The binder covers a patch made of two helices, the edge strand between them and the adjoining loops, on a response regulator from Alphaproteobacteria. It is a nanobody (VHH), and residues are numbered sequentially along each chain, without an antibody numbering scheme. All structures and binding outcomes here are computational estimates, and none has been measured.

Target sequence, possibly one domain of the protein: MAKILLVEDDPRIASFVTRGLKAEGHMLDIAGNGQTAMAMMRKADYPLVILDRMLPDFDGVTVCRQMRSENITARVLMLTARDA

Starting nanobody: QVQLVESGGGLVQAGDSLTLSCAASGRTFSLYTMGWFRQHPGKEREFVASIAWVLEETYYADSVKGRFTISRDDVKNMVYLQMNSLKPEDTAVYYCAASRSYPSSPSAEFFDYWGQGTQVTVSS

Predicted complex (target, then binder):
């Protein structure tokens, strides 16, 4: 059982991912934008961050770069757009 | 352009019950984590209770667990805080708040929208 951070602003996607992860026994926090995600990561250790590319304030890649610049070593699973 | 308006505060005696209400306008809050915070004189706002949009999971501060119940009515865009067995230390201004985030350790910085507050005073 691990505490996962989901960074996702679409509530339907967040609900789908949350239901799946909780069925597998994981604890989950949700950040609705990149700025809040960084604030949460500064306050708690997340071994895994699931990160949407399309956030209201940042590209998810920008969040990932900021994580590394602050020495936040969580593993990142990027949610990519299906269009590509 | 989101407004939250609290109501239902007042003066009660220790041991009484009180229900706070929060009305949302400007948008539907069925997709928000809703919460209650309170502020004692001279102190920062402290977390009281929250209810997520996801699975409607609820969280409570230890000081109110078992006495307070948060609920939501997403059709009416209302959030309620049922406060039972009130104590003088529950005296505070109570704020309704909303967030698109769902932190397991809620703090005021994670909430985006705030009401103006309603006073609850519990006399001994």
């Amino acid at each position: 059982m691990a505490k996962i951070l989901l960074v996702e602003d679409d509530p339907r996607i967040a609900s789908f991912v949350t239901r799946g992860l909780k069925a597998e026994g994981h604890m989950l926090d949700i950040a609705g934008n990149g700025q809040t995600a960084m604030a949460m990561m500064r306050k708690a250790d997340y071994p895994l961050v699931i990160l949407d590319r399309m956030l209201p304030d940042f590209d998810g890649v920008t969040v990932c770069r900021q994580m590394r610049s602050e020495n936040i070593t969580a593993r990142v699973l990027m949610l990519t757009a299906r269009d590509a | 352009q989101v407004q939250l308006v609290e109501s239902g505060g007042g003066l009660v005696q220790a041991g009484d019950s009180l229900t706070l209400s929060c009305a949302a306008s400007g948008r539907t809050f069925s997709l928000y984590t809703m919460g209650w915070f309170r502020q004692h004189p001279g102190k920062e706002r402290e977390f009281v209770a929250s209810i997520a949009w996801v699975l409607e999971e609820t969280y409570y501060a230890d000081s109110v667990k078992g006495r307070f119940t948060i609920s939501r009515d997403d059709v009416k865009n209302m959030v309620y805080l049922q406060m039972n067995s009130l104590k003088p230390e529950d005296t505070a201004v109570y704020y309704c708040a909303a967030s698109r985030s769902y932190p397991s350790s809620p703090s005021a910085e994670f909430f985006d929208y705030w009401g103006q507050g309603t006073q609850v005073t519990v006399s001994s």

Each candidate is made from and compared with the parent sequence, the best design up to that point. Mutations are always in the nanobody.

The first candidate, F110Y, adds a hydroxyl to a CDR3 ring that rests on the target's helical Ala39 and Met40. Predicted affinity is about the same, and the parent stays. Tyr110 keeps that packing and also reaches Thr36, so the site seems to accept either ring.

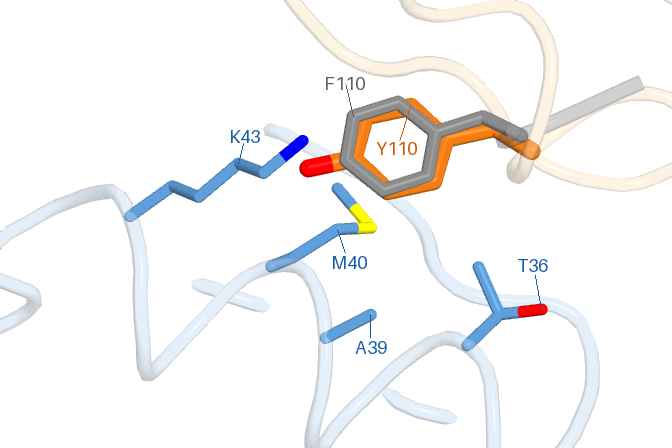
F110Y is shown with Thr36, Ala39, Met40 and Lys43, with the old side chain in gray, the new one in orange and target residues in blue. The close-ups each come from a single predicted structure, whose polar contacts are dashed; some don't hold up in repeat predictions, and the text doesn't count them.

L55F/R100L changes Leu55 in CDR2, which lies against the target's Arg19, and Arg100 in CDR3, which hydrogen-bonds to the backbone of target Asp9 and touches Pro11. The calculation disfavors the pair. No reliable pose emerges, and the cost could come from the bulkier ring, the loss of arginine's polar group, or both.

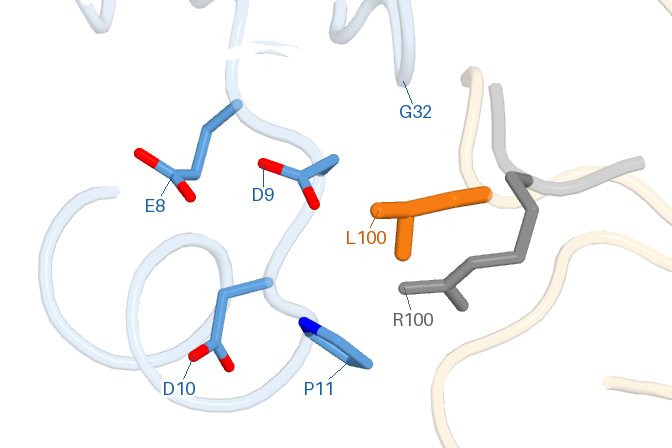
R100L is shown with target residues Glu8, Asp9, Asp10, Pro11 and Gly32.

Ser104 in CDR3 hydrogen-bonds to the target's Lys3 and Asp29, and its backbone also bonds to Asp29. With S104F, the nanobody is less likely to bind, by the model, and cannot be placed with confidence. Phenylalanine has no hydroxyl to offer these charged residues and probably crowds them.

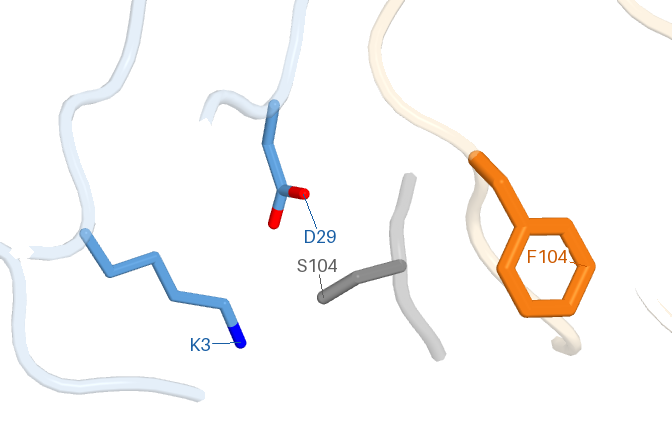
S104F is laid onto the parent's pose beside target Lys3 and Asp29.

S101D replaces a CDR3 serine that hydrogen-bonds to the backbone of the target's Gly32. Predicted affinity is lower, and the binding arrangement becomes uncertain. A carboxylate is larger than a hydroxyl and costly to shield from water, which may suit it poorly so close to the target's main chain.

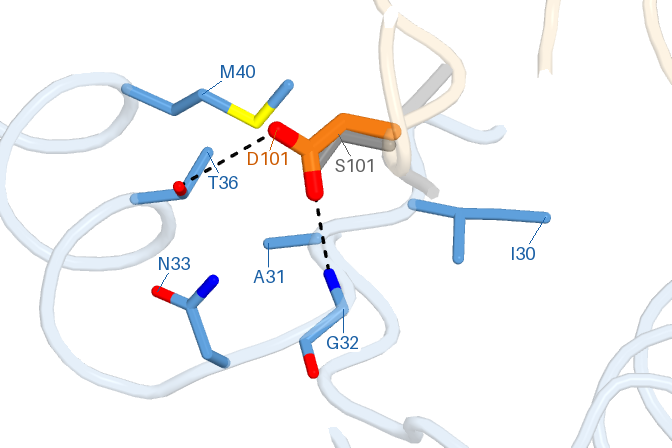
S101D is shown with target residues Ile30, Ala31, Gly32, Asn33, Thr36 and Met40.

S104L puts an aliphatic side chain in place of the serine bonded to target Lys3 and Asp29. This candidate is disfavored by the calculation and has no dependable pose. Leucine and phenylalanine are both larger and nonpolar, suggesting that the site wants a small hydrogen-bonding residue.

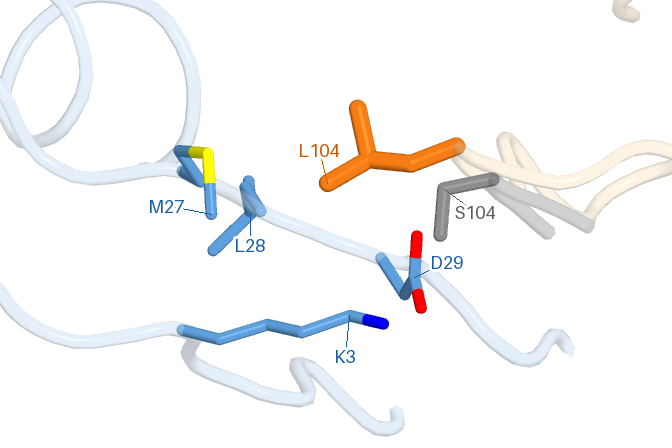
S104L is shown with target residues Lys3, Met27, Leu28 and Asp29.

W53I/P103V alters Trp53 in CDR2, which sits on the target's Pro11 and Ile30, and Pro103 in CDR3, which sits on Met40. The model finds binding about equally likely, so the parent is retained. Val103 still touches Met40, but Ile53 has no lasting contact and the pose shifts. The nanobody's Tyr32, in CDR1, now bonds to the backbone of target Glu8 and packs against Pro11 and Ala14. Meanwhile, nanobody Leu31 leaves Pro11, Val54 leaves Thr18 and Ser101 loses its bond to Gly32, so gains and losses may cancel.

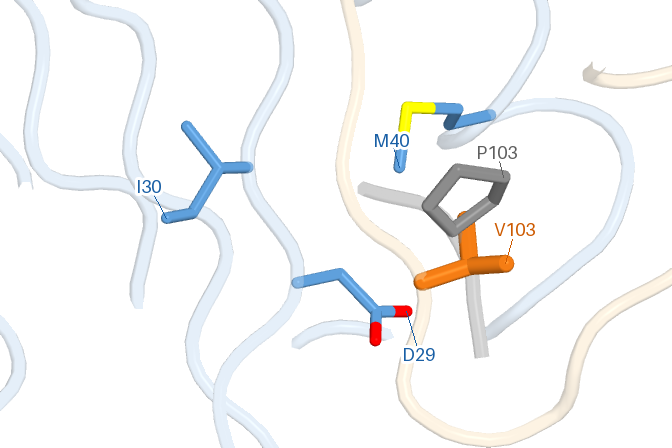
P103V is shown with target residues Asp29, Ile30 and Met40.

S101M exchanges the serine bonded to the target's Gly32 backbone for a long, nonpolar side chain. The calculation disfavors it and settles on no clear pose. Methionine and aspartate differ in chemistry but both exceed serine in size, so limited room is a plausible shared explanation.

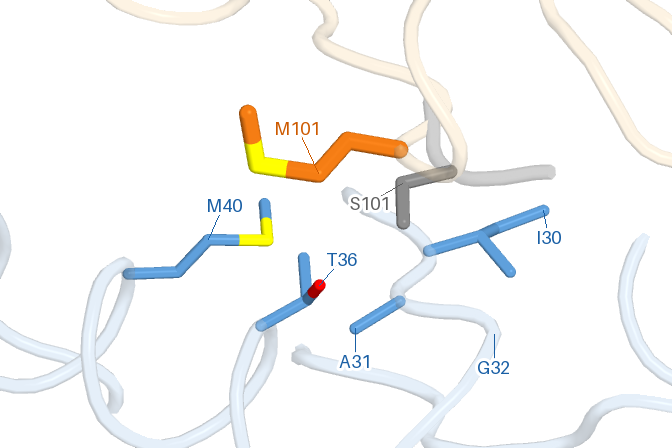
S101M is shown with target residues Ile30, Ala31, Gly32, Thr36 and Met40.

R100S shortens the arginine that reaches the target's Asp9 backbone and Pro11. Predicted affinity drops, with no trustworthy placement on the target. Serine probably cannot span the distance, and arginine's charge may also suit the acidic loop at Asp9 and Asp10. Losing the arginine is thus costly on its own, and could account for the L55F/R100L result.

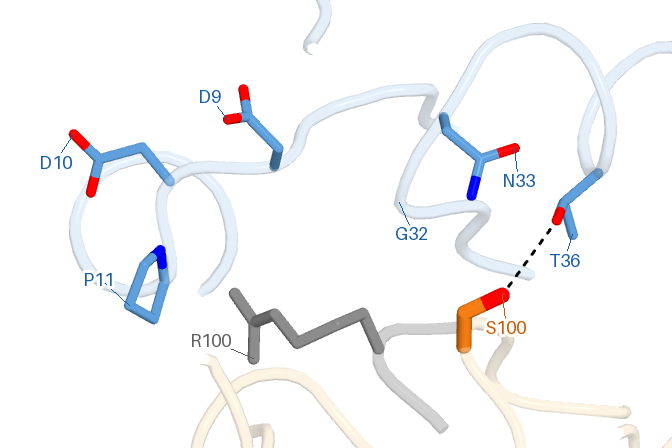
R100S is shown with target residues Asp9, Asp10, Pro11, Gly32, Asn33 and Thr36.

Y102S/F110Y changes CDR3's Tyr102, which packs on the target's Ile30 and pairs with it backbone to backbone, along with Phe110, which lies on Ala39 and Met40. The calculation favors this candidate, and it becomes the parent sequence. Ser102 keeps both the pairing and the packing, while Tyr110 lies against Met40 and Lys43. In CDR2, Trp53 gains target Asp9, and Val54 trades Thr18 for Ala14 and Ile30. Ser101 loses its bond to Gly32. Since F110Y alone changed little, removing the ring at 102 may be what lets CDR2 approach Ile30, although Y102S is not tested separately.

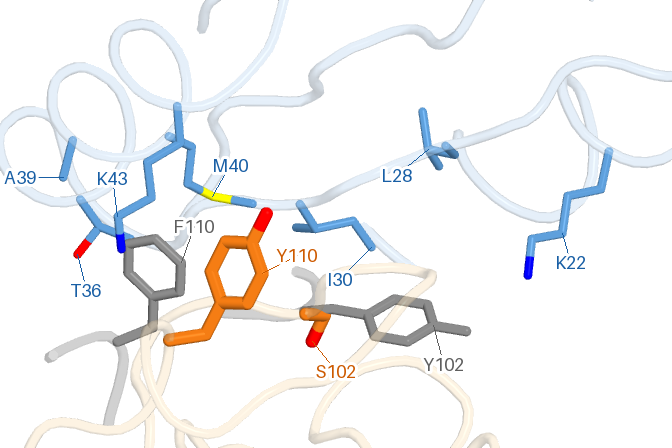
Y102S/F110Y is shown with target residues Lys22, Leu28, Ile30, Thr36, Ala39, Met40 and Lys43.

A52S adds a hydroxyl to a CDR2 residue that makes no consistent contact with the target. Predicted affinity is higher, and the mutation joins Y102S/F110Y in the parent. Ser52 has no steady contact either, so the contacts do not explain the gain. An effect on the loop's shape is one possibility.

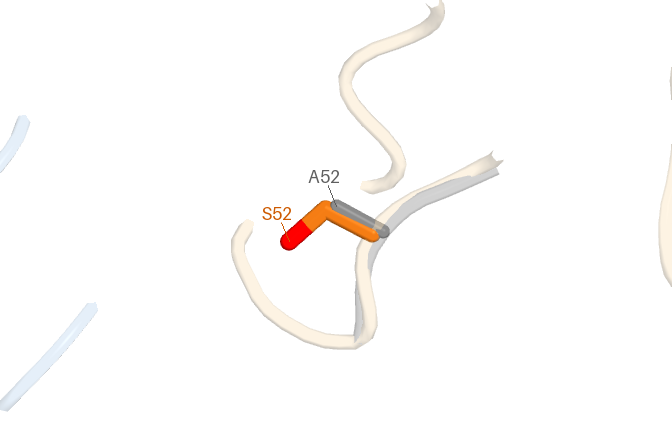
A52S is shown with no target residue near enough to be drawn.

Y110Q swaps the ring lying on the target's Met40 and Lys43 for a flexible amide. By the model, this candidate is much less likely to bind, and its pose is unresolved. Both phenylalanine and tyrosine serve here, which suggests that the helix needs a broad aromatic face against its methionine.

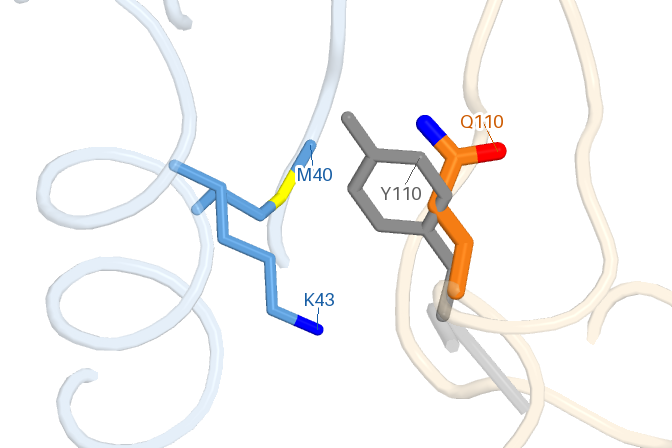
Y110Q is shown with target residues Met40 and Lys43.

In the current parent, Leu55 fits against Ser15, Thr18 and Arg19 on the other target helix. L55Y gives far lower predicted affinity and no convincing pose. A long, rigid ring may be hard to accommodate where the branched leucine sits without disturbing neighboring contacts.

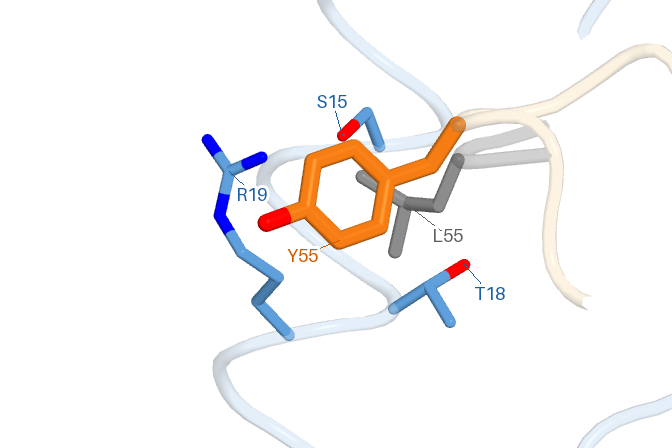
L55Y is shown with target residues Ser15, Thr18 and Arg19.

L55S/R100N shrinks that same leucine together with Arg100, which in this parent packs on the target's Gly32 and bonds to its backbone through both main chain and side chain. The pair is disfavored by the calculation. The pose moves, Ser55 only grazes Lys22, and Asn100 keeps just the main-chain bond. Nanobody Trp53 also loses target Asp9, Ile30 and Gly32. Both new residues probably lack reach, but their effects cannot be separated.

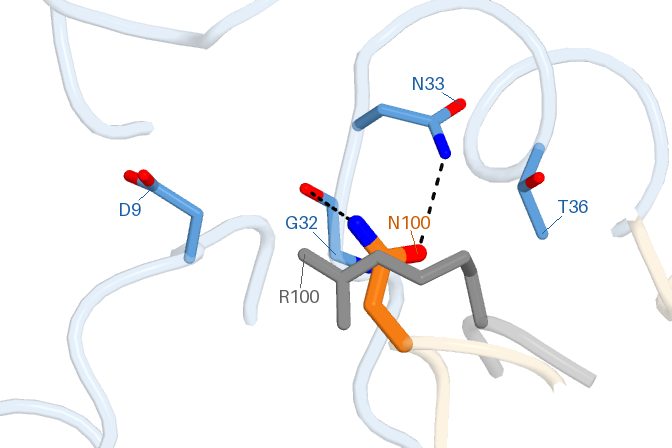
R100N is shown with target residues Asp9, Gly32, Asn33 and Thr36.

W53F reduces the CDR2 ring that covers the target's Asp9, Pro11, Ala14, Ile30 and Gly32. Predicted affinity is much higher, and this becomes the parent sequence. Phe53 itself has no persistent contact. The pose shifts instead, and nanobody Tyr32 hydrogen-bonds to the backbone of target Glu8, Asp9 and Asp10, while Leu31 leaves Pro11 and Leu55 leaves Ser15 and Arg19. The tryptophan may have been keeping Tyr32 from this loop. Tyr32 also moved in with W53I/P103V, but bonded only to Glu8 and brought no net gain, so making room is apparently not sufficient.

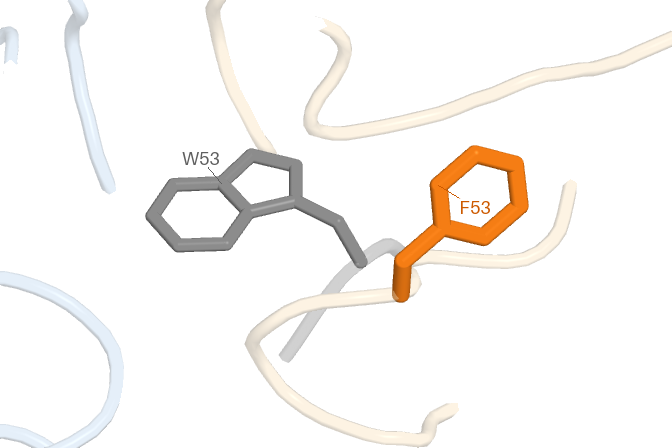
W53F is shown with the old binder laid onto the new pose and no target residue near enough to be drawn.

Y32R/S102K introduces positive charges at two sites. Tyr32 bonds to the target's Glu8–Asp10 backbone and packs on Pro11, Ala14 and Ile30, while Ser102 pairs with Ile30. The calculation strongly disfavors the candidate and yields no reliable pose. Although the loop is acidic, tyrosine uses its backbone and the nonpolar surface beside it, a fit that arginine may not reproduce. Lysine may also be unwelcome next to Ile30, and either mutation could be responsible.

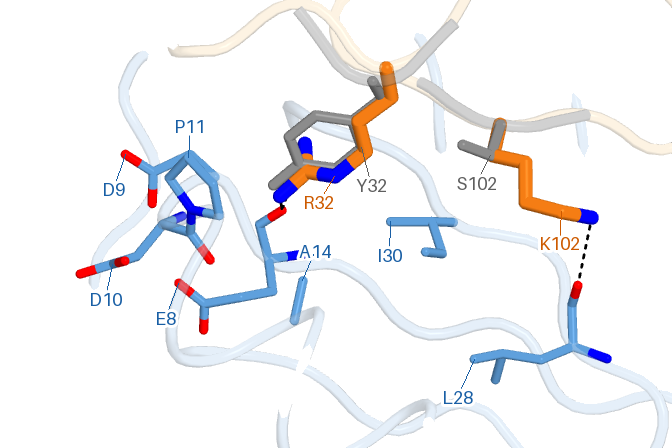
Y32R/S102K is shown with target residues Glu8, Asp9, Asp10, Pro11, Ala14, Leu28 and Ile30.

E57K reverses the charge of a CDR2 glutamate that forms a salt bridge with the target's Lys22. Binding is less likely, by the model. Lys57 merely brushes Met27, and Tyr32 loses its bonds to the Glu8–Asp10 backbone, though nanobody Leu31 and Tyr110 gain contacts with Pro11 and Thr36, respectively. Replacing attraction with repulsion at Lys22 probably unsettles the wider interface.

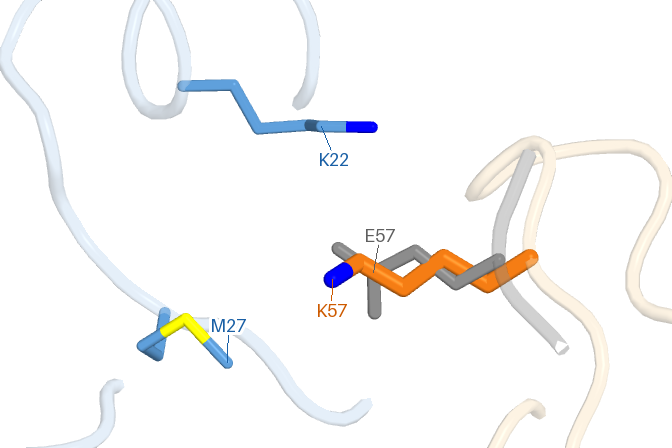
E57K is shown with target residues Lys22 and Met27.

V54N/L55Y changes adjacent CDR2 residues. Val54 packs on the target's Ala14, Ser15 and Ile30, and Leu55 now packs on Thr18, Leu28 and Ile30, with its backbone bonded to Lys22. Predicted affinity is lower, so the parent stands. Asn54 bonds to Ser15 and touches Thr18 and Ile30, while Tyr55 lies along Thr18, Arg19 and Lys22 and bonds to the Arg19 backbone. Nanobody Leu31 and Phe53 gain Pro11, and Phe53 also gains Ile30, but Tyr32 again loses its bonds to the loop. The new contacts seem not to repay that loss.

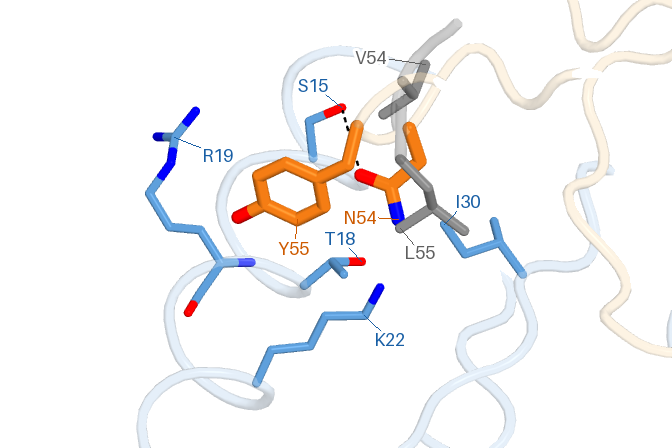
V54N/L55Y is shown with the old binder laid onto the new pose, beside target Ser15, Thr18, Arg19, Lys22 and Ile30.

The best design overall carries A52S/W53F/Y102S/F110Y. Its predicted affinity is far higher than that of the starting nanobody, and its modelled interface is moderately confident.

Final nanobody: QVQLVESGGGLVQAGDSLTLSCAASGRTFSLYTMGWFRQHPGKEREFVASISFVLEETYYADSVKGRFTISRDDVKNMVYLQMNSLKPEDTAVYYCAASRSSPSSPSAEYFDYWGQGTQVTVSS

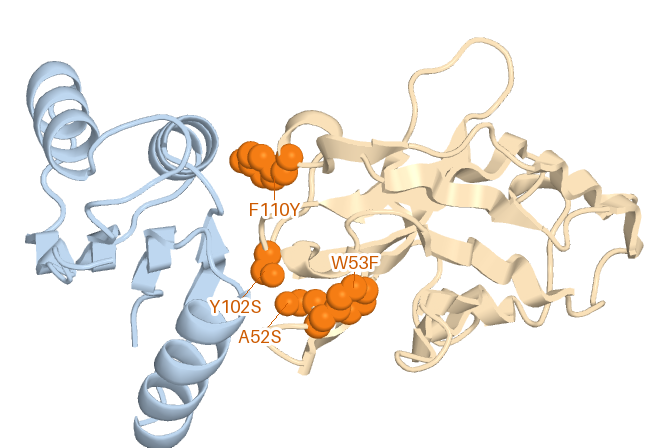
The final complex is shown with the target in pale blue, the nanobody in pale orange and the side chains that differ from the start as orange spheres.

Against this target, the predictions favor a CDR3 that follows the edge strand closely. Small serines at nanobody positions 101, 102 and 104 meet target Asp29 through Gly32, with Ser102 pairing through its backbone and Ser104 also bonding to Lys3. Arginine is preferred at 100, although only its main chain holds Gly32 in the final model. The target's Met40 is covered by Pro103 and an aromatic ring at 110. At the other end, Tyr32 bonds to the Glu8–Asp10 backbone, and the branched, nonpolar Val54 and Leu55 join it around target Ile30. Serine at 52 and phenylalanine at 53 are favored without steady contacts of their own. Nanobody Glu57 and Glu109 pair with target Lys22 and Lys43, though only Glu57 is tested.

The predictions argue against larger residues at 101 or 104, tyrosine at 55, a positive charge at 57, and giving up the arginine at 100 or the ring at 110. They also disfavor changes that cost Tyr32 its bonds to the target loop, even when new contacts form elsewhere.